# Fitting a minibinder to a Dipodomys lipocalin

The surface in play is a patch of beta strands on a Cav p 3.0101-like lipocalin from Dipodomys. The target's valines, methionine and tyrosines lie here among polar and charged side chains, and a helical minibinder of 64 residues covers them.

Target: MKALLIALLFGVAWAGPEVQPSEVDGPWHTLVILSDTPVKIQEDGPLRGLFRHIKASQDGKSITITFYVKQNGQCHKYTVVGVQNEKGVFMTDYSGENYFQMVEQDKDIVVFYNQNVDEEGRTTRMILVAGKEQSLTEEQQQRLEKLAQEKGIPTSTIQNVLETGRKLCPSDKGNRRN

Starting binder: MEEELLKRLAELVEEGDEPGFAETMAELLKERGVDEDIIEAVADNLKGSAYYKREARKFKEKLQ

Structure prediction before any mutation:
Amino acid sequence: MKALLIALLFGVAWAGPEVQPSEVDGPWHTLVILSDTPVKIQEDGPLRGLFRHIKASQDGKSITITFYVKQNGQCHKYTVVGVQNEKGVFMTDYSGENYFQMVEQDKDIVVFYNQNVDEEGRTTRMILVAGKEQSLTEEQQQRLEKLAQEKGIPTSTIQNVLETGRKLCPSDKGNRRN
Amino acid sequence: MEEELLKRLAELVEEGDEPGFAETMAELLKERGVDEDIIEAVADNLKGSAYYKREARKFKEKLQ
């Protein structure tokens, strides 16, 4: 309670471990992915998640993420539910075990840091930035690169996936084309 | 060693030893190179019976 009490006394806006639905609910699209295991996030990689939607539970302790993964020319839709603990770490099953945190959230981006342990016991660290179909600002890019350095993820692994994530599955092909 | 830890996890599931499972899972995750703050959070989650049951079931499935 000491940290919570101190934050309240100073009038700081509290962005504690509970996810606020007003800030995360709705459509989201993956903008950028980077990883210490690039093959997992490159084309056909199982961790190349193309986000579409995030829904937070009423108590803020879980989030439901809807995303596609394109493999062998086919889009596969997944819905995962991550349940978080007191320290803000969400746990869910997808392509192994996933332990992730929302390390930044605001009106136009959400940044996830994830550690995936695959079925062979190999750990992949990745950062995924979701947004509202925009490019990162210079400030956002700088914060992303700082986060990558802190997590030991080379910035050379950055994948810009907005066009792929927005256009490939499934509304991209079924939309009103000329 | 990872193989020994996996065997121990299986034994702890059969015994229903939730605290032992959480501690051994933390050792496994450390061996697998997961960040320490994440390991601590996972161990705390496994103290909740719903999380323990979900993780234990997945581990039992791998023993088939």

Every structure and outcome here is computed, with no laboratory measurement behind it. Each design mutates the best binder so far, the incumbent, and is compared with it. Mutated residues always belong to the binder.

## 1. Asn45Ile

Q: Asn45, in helix 3, hydrogen-bonds to target Asn85 and rests against Met91. Is Asn45Ile predicted to improve on the starting binder?

A: No, they are roughly equal, so the incumbent stays. Isoleucine touches both residues but cannot make the hydrogen bond. A greasier contact may offset that loss.

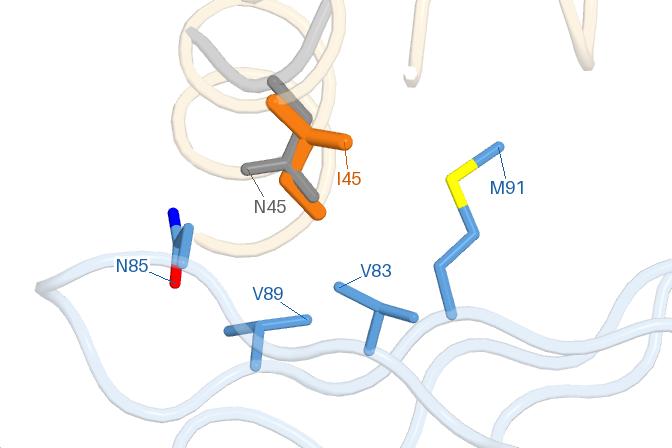
Asn45Ile near target Val83, Asn85, Val89 and Met91, with the old side chain gray, the new one orange and target residues blue. Each close-up shows one of several predicted models, with close polar atoms joined by dashes; the description keeps to bonds found in a majority of the models.

## 2. Arg32Asn/Ala41Glu

Q: Arg32, in helix 2, lies against target Val117 and Gly121, its backbone bonded to Thr123. Ala41, in helix 3, meets target Asn85 and Val89. Would Arg32Asn/Ala41Glu lose grip?

A: Yes, its predicted grip loosens, and no reliable binding arrangement emerges. Asparagine may lack reach, or glutamate may crowd Val89.

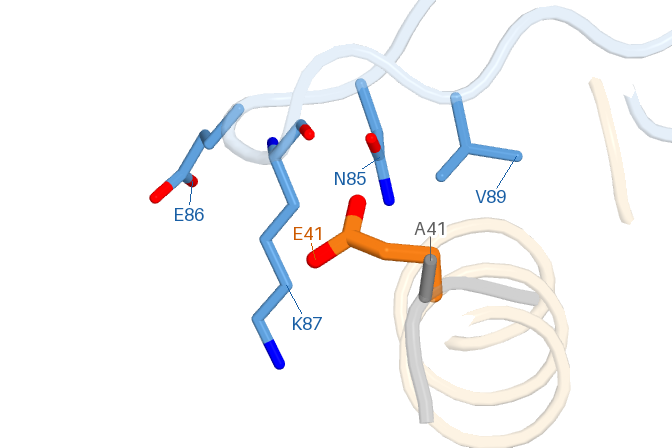
Ala41Glu, overlaid on the earlier design's pose, near target Asn85, Glu86, Lys87 and Val89.

## 3. Val34Ser/Asn45Gln

Q: Loop residue Val34 grazes target Gln115, Val117, Thr123 and Arg125, while Asn45 bonds to target Asn85. Should Val34Ser/Asn45Gln be avoided?

A: Yes, predicted binding drops, and the binder's placement becomes uncertain. Serine might loosen the loop, or the longer glutamine might misplace its amide.

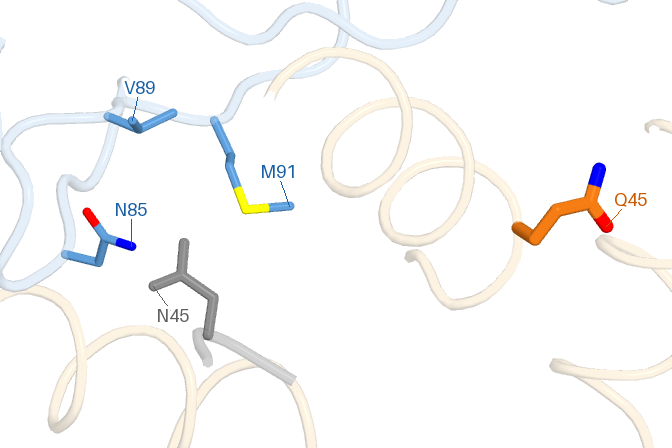
Asn45Gln, overlaid on the earlier design's pose, near target Asn85, Val89 and Met91.

## 4. Arg32Ser

Q: Arg32 reaches across target Val117 and Gly121. Is Arg32Ser alone predicted to beat the incumbent?

A: No, it is a step backward, with no dependable docking. Serine could still make the backbone bond to target Thr123, so the loss probably comes from removing arginine's long side chain.

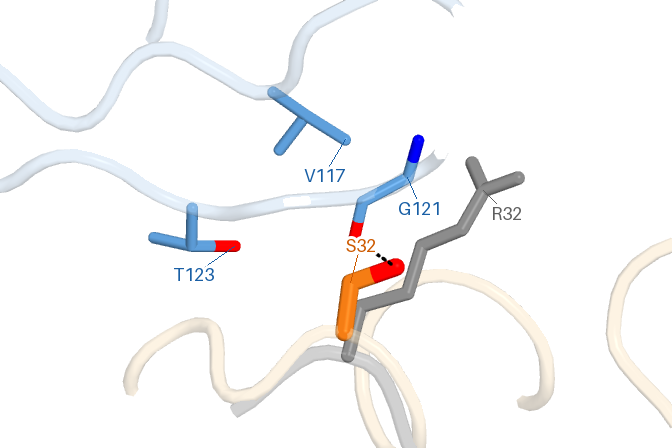
Arg32Ser with target Val117, Gly121 and Thr123.

## 5. Asp35Val/Tyr51Thr

Q: Loop residue Asp35 hydrogen-bonds to target Tyr113 and Gln115 and forms a salt bridge with Arg125. Tyr51, in helix 4, leans on target Val83. Would Asp35Val/Tyr51Thr weaken the hold?

A: Yes, the modelled hold weakens and the placement is unreliable. Valine cannot replace a carboxylate's polar bonds, a plausible cause, though shortening Tyr51 may also contribute.

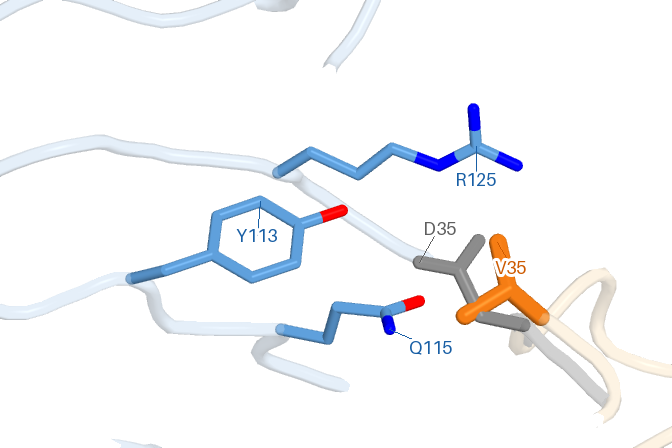
Asp35Val with target Tyr113, Gln115 and Arg125.

## 6. Lys7Arg

Q: Lys7, in helix 1, has no lasting contact with the target. Is Lys7Arg one to avoid?

A: No, it boosts predicted binding and becomes the incumbent. Arginine makes no lasting contact either, so the interface does not explain the gain.

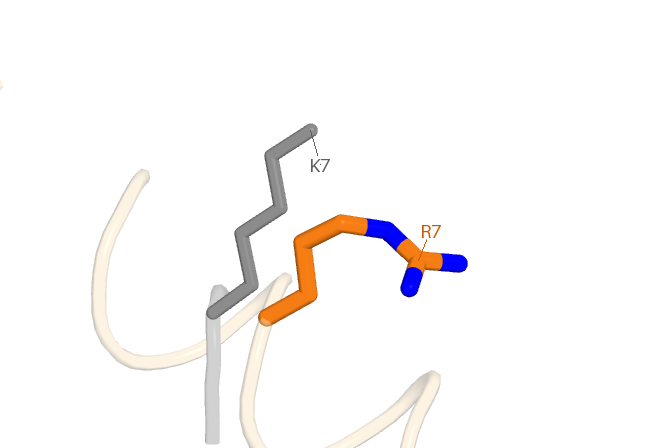
Lys7Arg, with no target residue close enough to draw.

## 7. Asp37His/Arg54Phe

Q: Asp37, in helix 3, brushes target Gln101, and Arg54, in helix 4, has no steady partner. Is Asp37His/Arg54Phe a predicted improvement?

A: No, it falls behind, without a trustworthy placement. Both mutations trade a charge for a ring, but such sparse contacts offer no clear explanation.

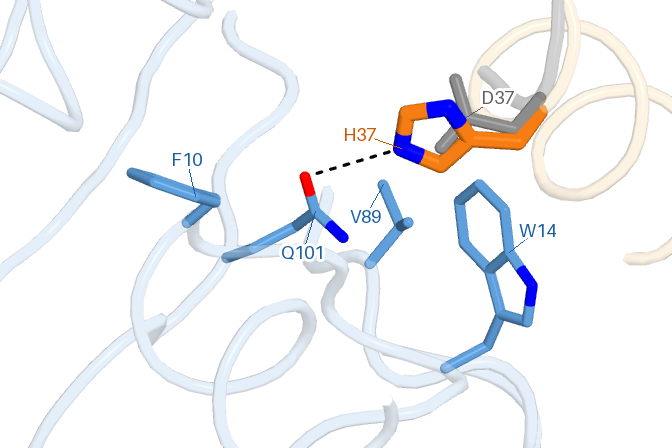
Asp37His with target Phe10, Trp14, Val89 and Gln101.

## 8. Val13Ala/Tyr51Met

Q: Val13, in helix 1, makes no regular target contact, and Tyr51 now only skims target Met91 and Tyr99. Would Val13Ala/Tyr51Met lose grip?

A: No, its predicted grip tightens, and both mutations carry forward. Met51 settles against target Val83 and Met91, while Ala13 stays out of contact. Binder Asn45 gains hydrogen bonds to target Asn85, and binder Glu55 meets Met91. Flexible methionine may fit this nonpolar patch better than a rigid ring, although its effect is not isolated.

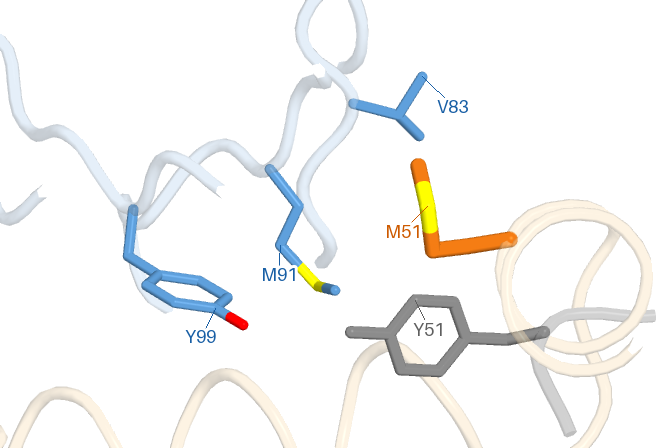
Tyr51Met with target Val83, Met91 and Tyr99.

## 9. Ile39Ala/Asn45Ile

Q: In helix 3, Ile39 lacks a steady target partner. Asn45 now touches target Gln84, Asn85 and Met91 and hydrogen-bonds to Asn85 and the Val89 backbone. Should Ile39Ala/Asn45Ile be avoided?

A: No, predicted binding improves, making this the incumbent. Ile45 lies against Asn85 and Met91 without those bonds, and Ala39 makes no steady contact. Binder Arg32 slips off target Val117, and binder Ala41 off Lys87. Asn45Ile alone was neutral earlier, so the gain may reflect Ala39 or the changed surroundings, including Met51.

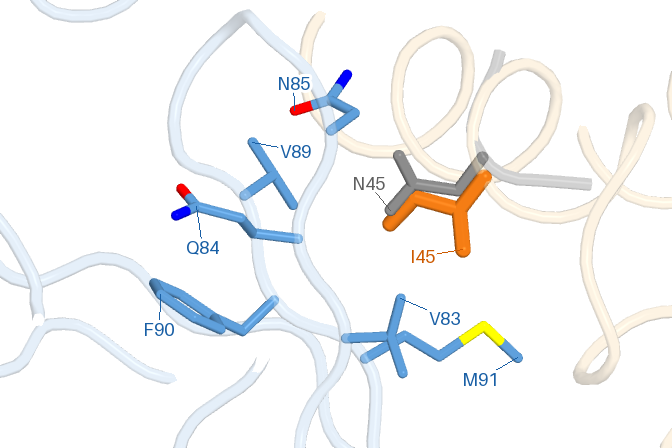
Asn45Ile with target Val83, Gln84, Asn85, Val89, Phe90 and Met91.

## 10. Glu55Asp

Q: Glu55, in helix 4, rests on target Met91, close to the like charges of Asp93 and Glu97. Is Glu55Asp expected to improve on the incumbent?

A: No, it is a setback. Aspartate loses Met91 yet stays near Glu97, and binder Arg54 loses a salt bridge to target Asp93. The shorter side chain seems to give up packing while keeping some repulsion.

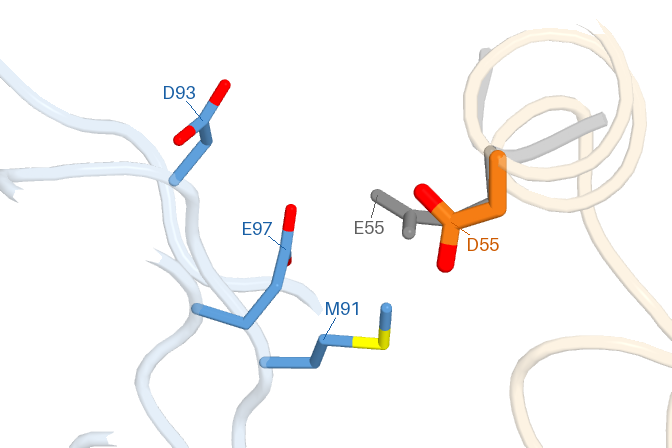
Glu55Asp with target Met91, Asp93 and Glu97.

## 11. Arg54Tyr/Glu55Asp

Q: Arg54 pairs with target Asp93, and Glu55 touches target Met91. Would Arg54Tyr/Glu55Asp loosen the grip?

A: Yes, the computed grip loosens. Tyr54 only brushes target Met91 and Glu97, and Asp55 has no steady partner. Binder Ile45 and Met51 lose Met91, and binder Lys58 loses its bridge to Asp93. Removing a positive charge beside an acidic patch probably hurts, but Glu55Asp is already unfavorable alone.

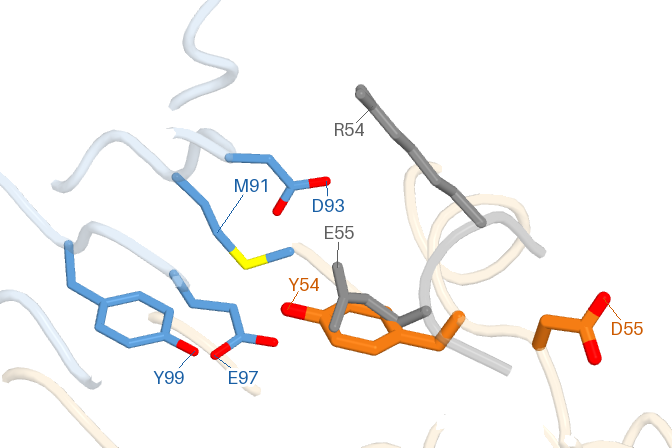
Arg54Tyr/Glu55Asp with target Met91, Asp93, Glu97 and Tyr99.

## 12. Ala41Gly

Q: Ala41 puts its methyl group against target Val89. Should Ala41Gly be avoided?

A: Not necessarily: it is predicted to be about neutral, and the incumbent stays. Gly41 makes a backbone hydrogen bond to target Asn85, while both it and binder Ile38 lose Val89. The bond may balance the missing packing.

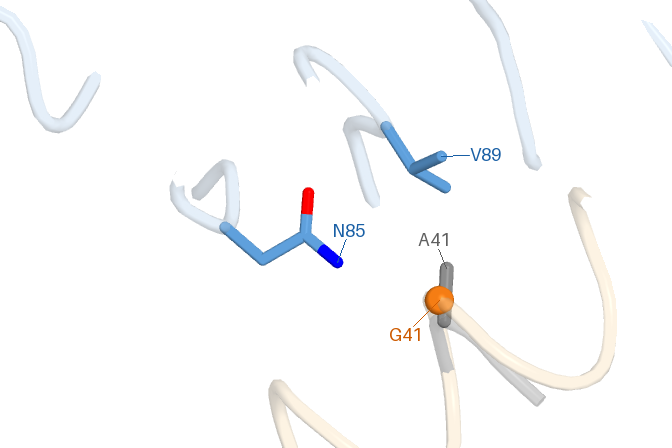
Ala41Gly with target Asn85 and Val89.

## 13. Met25Phe

Q: Met25, in helix 2, has no consistent target contact. Is Met25Phe predicted to be an improvement?

A: Yes, and it becomes the incumbent. Phe25 just grazes target Tyr99, too lightly to explain much. The ring might also brace the binder's own helices.

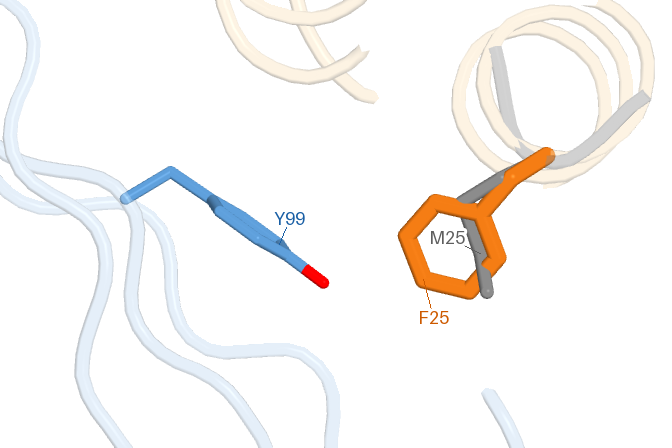
Met25Phe with target Tyr99.

## 14. Phe25Tyr/Val34Gly

Q: Phe25 grazes target Tyr99, and Val34 skims target Gln115, Val117, Thr123 and Arg125. Would Phe25Tyr/Val34Gly lose grip?

A: Yes, the predicted grip loosens sharply. The binder shifts, neither new residue keeps a steady contact, and binder Ala41 loses a backbone bond to target Asn85. Glycine may slacken the loop that holds Asp35, or the added hydroxyl may fit poorly.

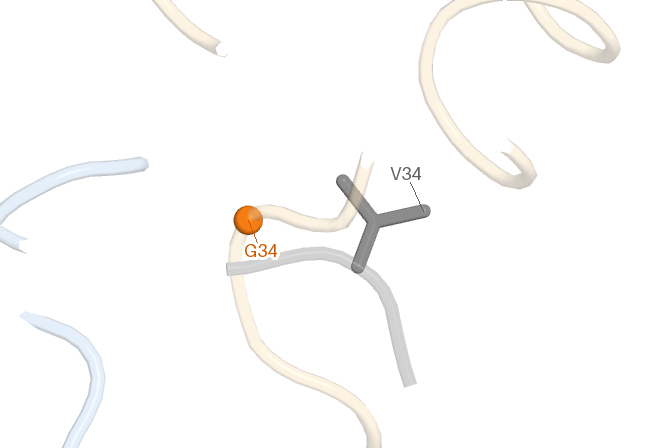
Val34Gly, with the old binder overlaid on the new pose and no target residue close enough to draw.

## 15. Arg32His/Ile45Asp

Q: Arg32 meets target Gly121 and Thr123, while Ile45 nestles against target Gln84, Asn85 and Met91. Is Arg32His/Ile45Asp best avoided?

A: Yes, predicted binding falls steeply, leaving no credible placement. Histidine lacks arginine's reach, and aspartate would put a charge against nonpolar Met91. Either could be responsible.

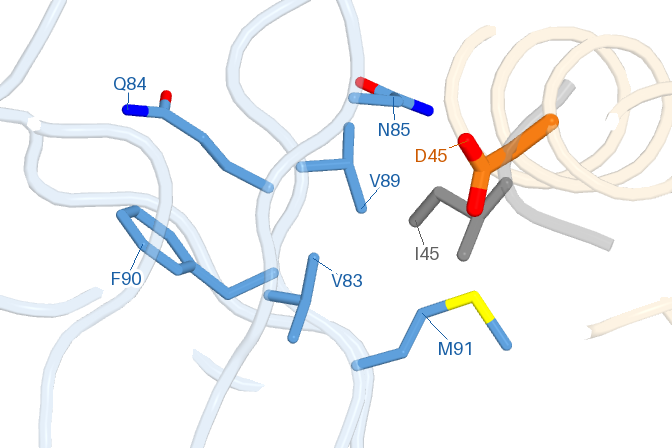
Ile45Asp with target Val83, Gln84, Asn85, Val89, Phe90 and Met91.

## 16. Arg32Lys/Asp35Leu

Q: Arg32 lies on target Gly121, and Asp35 bonds to target Tyr113, Gln115 and Arg125. Is Arg32Lys/Asp35Leu predicted to beat the incumbent?

A: No, it is a large step backward, and its position on the target is unresolved. Leucine cannot make aspartate's side-chain bonds, which may be reason enough. Whether lysine alone could stand in for arginine remains open.

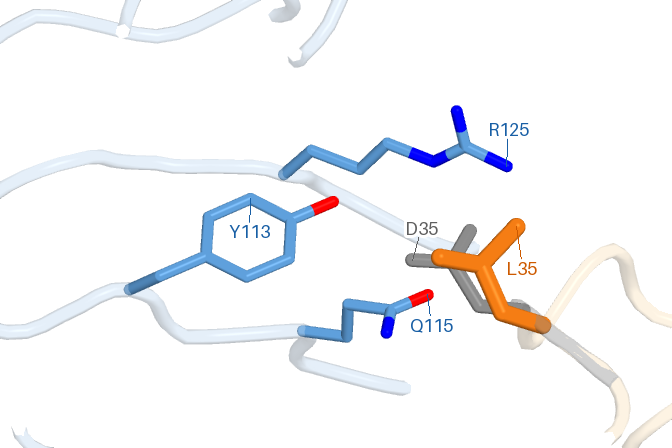
Asp35Leu with target Tyr113, Gln115 and Arg125.

## The resulting binder

Design 13 is the best overall, carrying Lys7Arg/Val13Ala/Met25Phe/Ile39Ala/Asn45Ile/Tyr51Met. It is predicted to bind far better than the starting binder, with a confidently modelled interface.

Final binder: MEEELLRRLAELAEEGDEPGFAETFAELLKERGVDEDIAEAVADILKGSAMYKREARKFKEKLQ

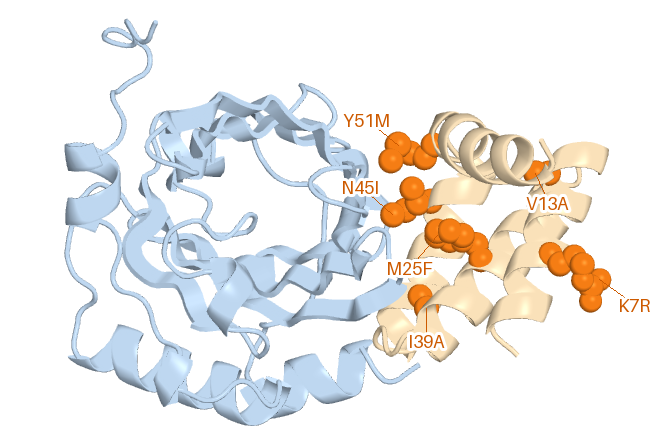
The final complex, with the target pale blue, the binder pale orange and side chains that differ from the start as orange spheres.

## What this target wants

The predictions favor nonpolar side chains over the target's Val89, Met91 and Tyr99. Binder Leu29, Ile38, Val42, Ile45, Leu46 and Met51 supply that cover. Position 41 tolerates small residues, alanine or glycine, and position 45 accepts asparagine or isoleucine, with isoleucine in the best design.

At one edge, they favor Asp35 facing target Tyr113, Gln115 and Arg125, with Arg32 and Val34 nearby and the Gly33 backbone bonded to Arg125. Every design replacing residue 32, 34 or 35 fares worse, though only Arg32Ser is tested alone. At the other edge, positive Arg54 and Lys58 suit the target's acidic Asp93 and Glu97, and Glu55 has the length to reach Met91.

The predictions argue against shortening Arg32 or Glu55 and, less directly, against a nonpolar residue at 35, a charge at 45 or an aromatic ring at 54. They also favor Arg7 and Phe25, which have little or no target contact, so positions beyond the main interface deserve attention too.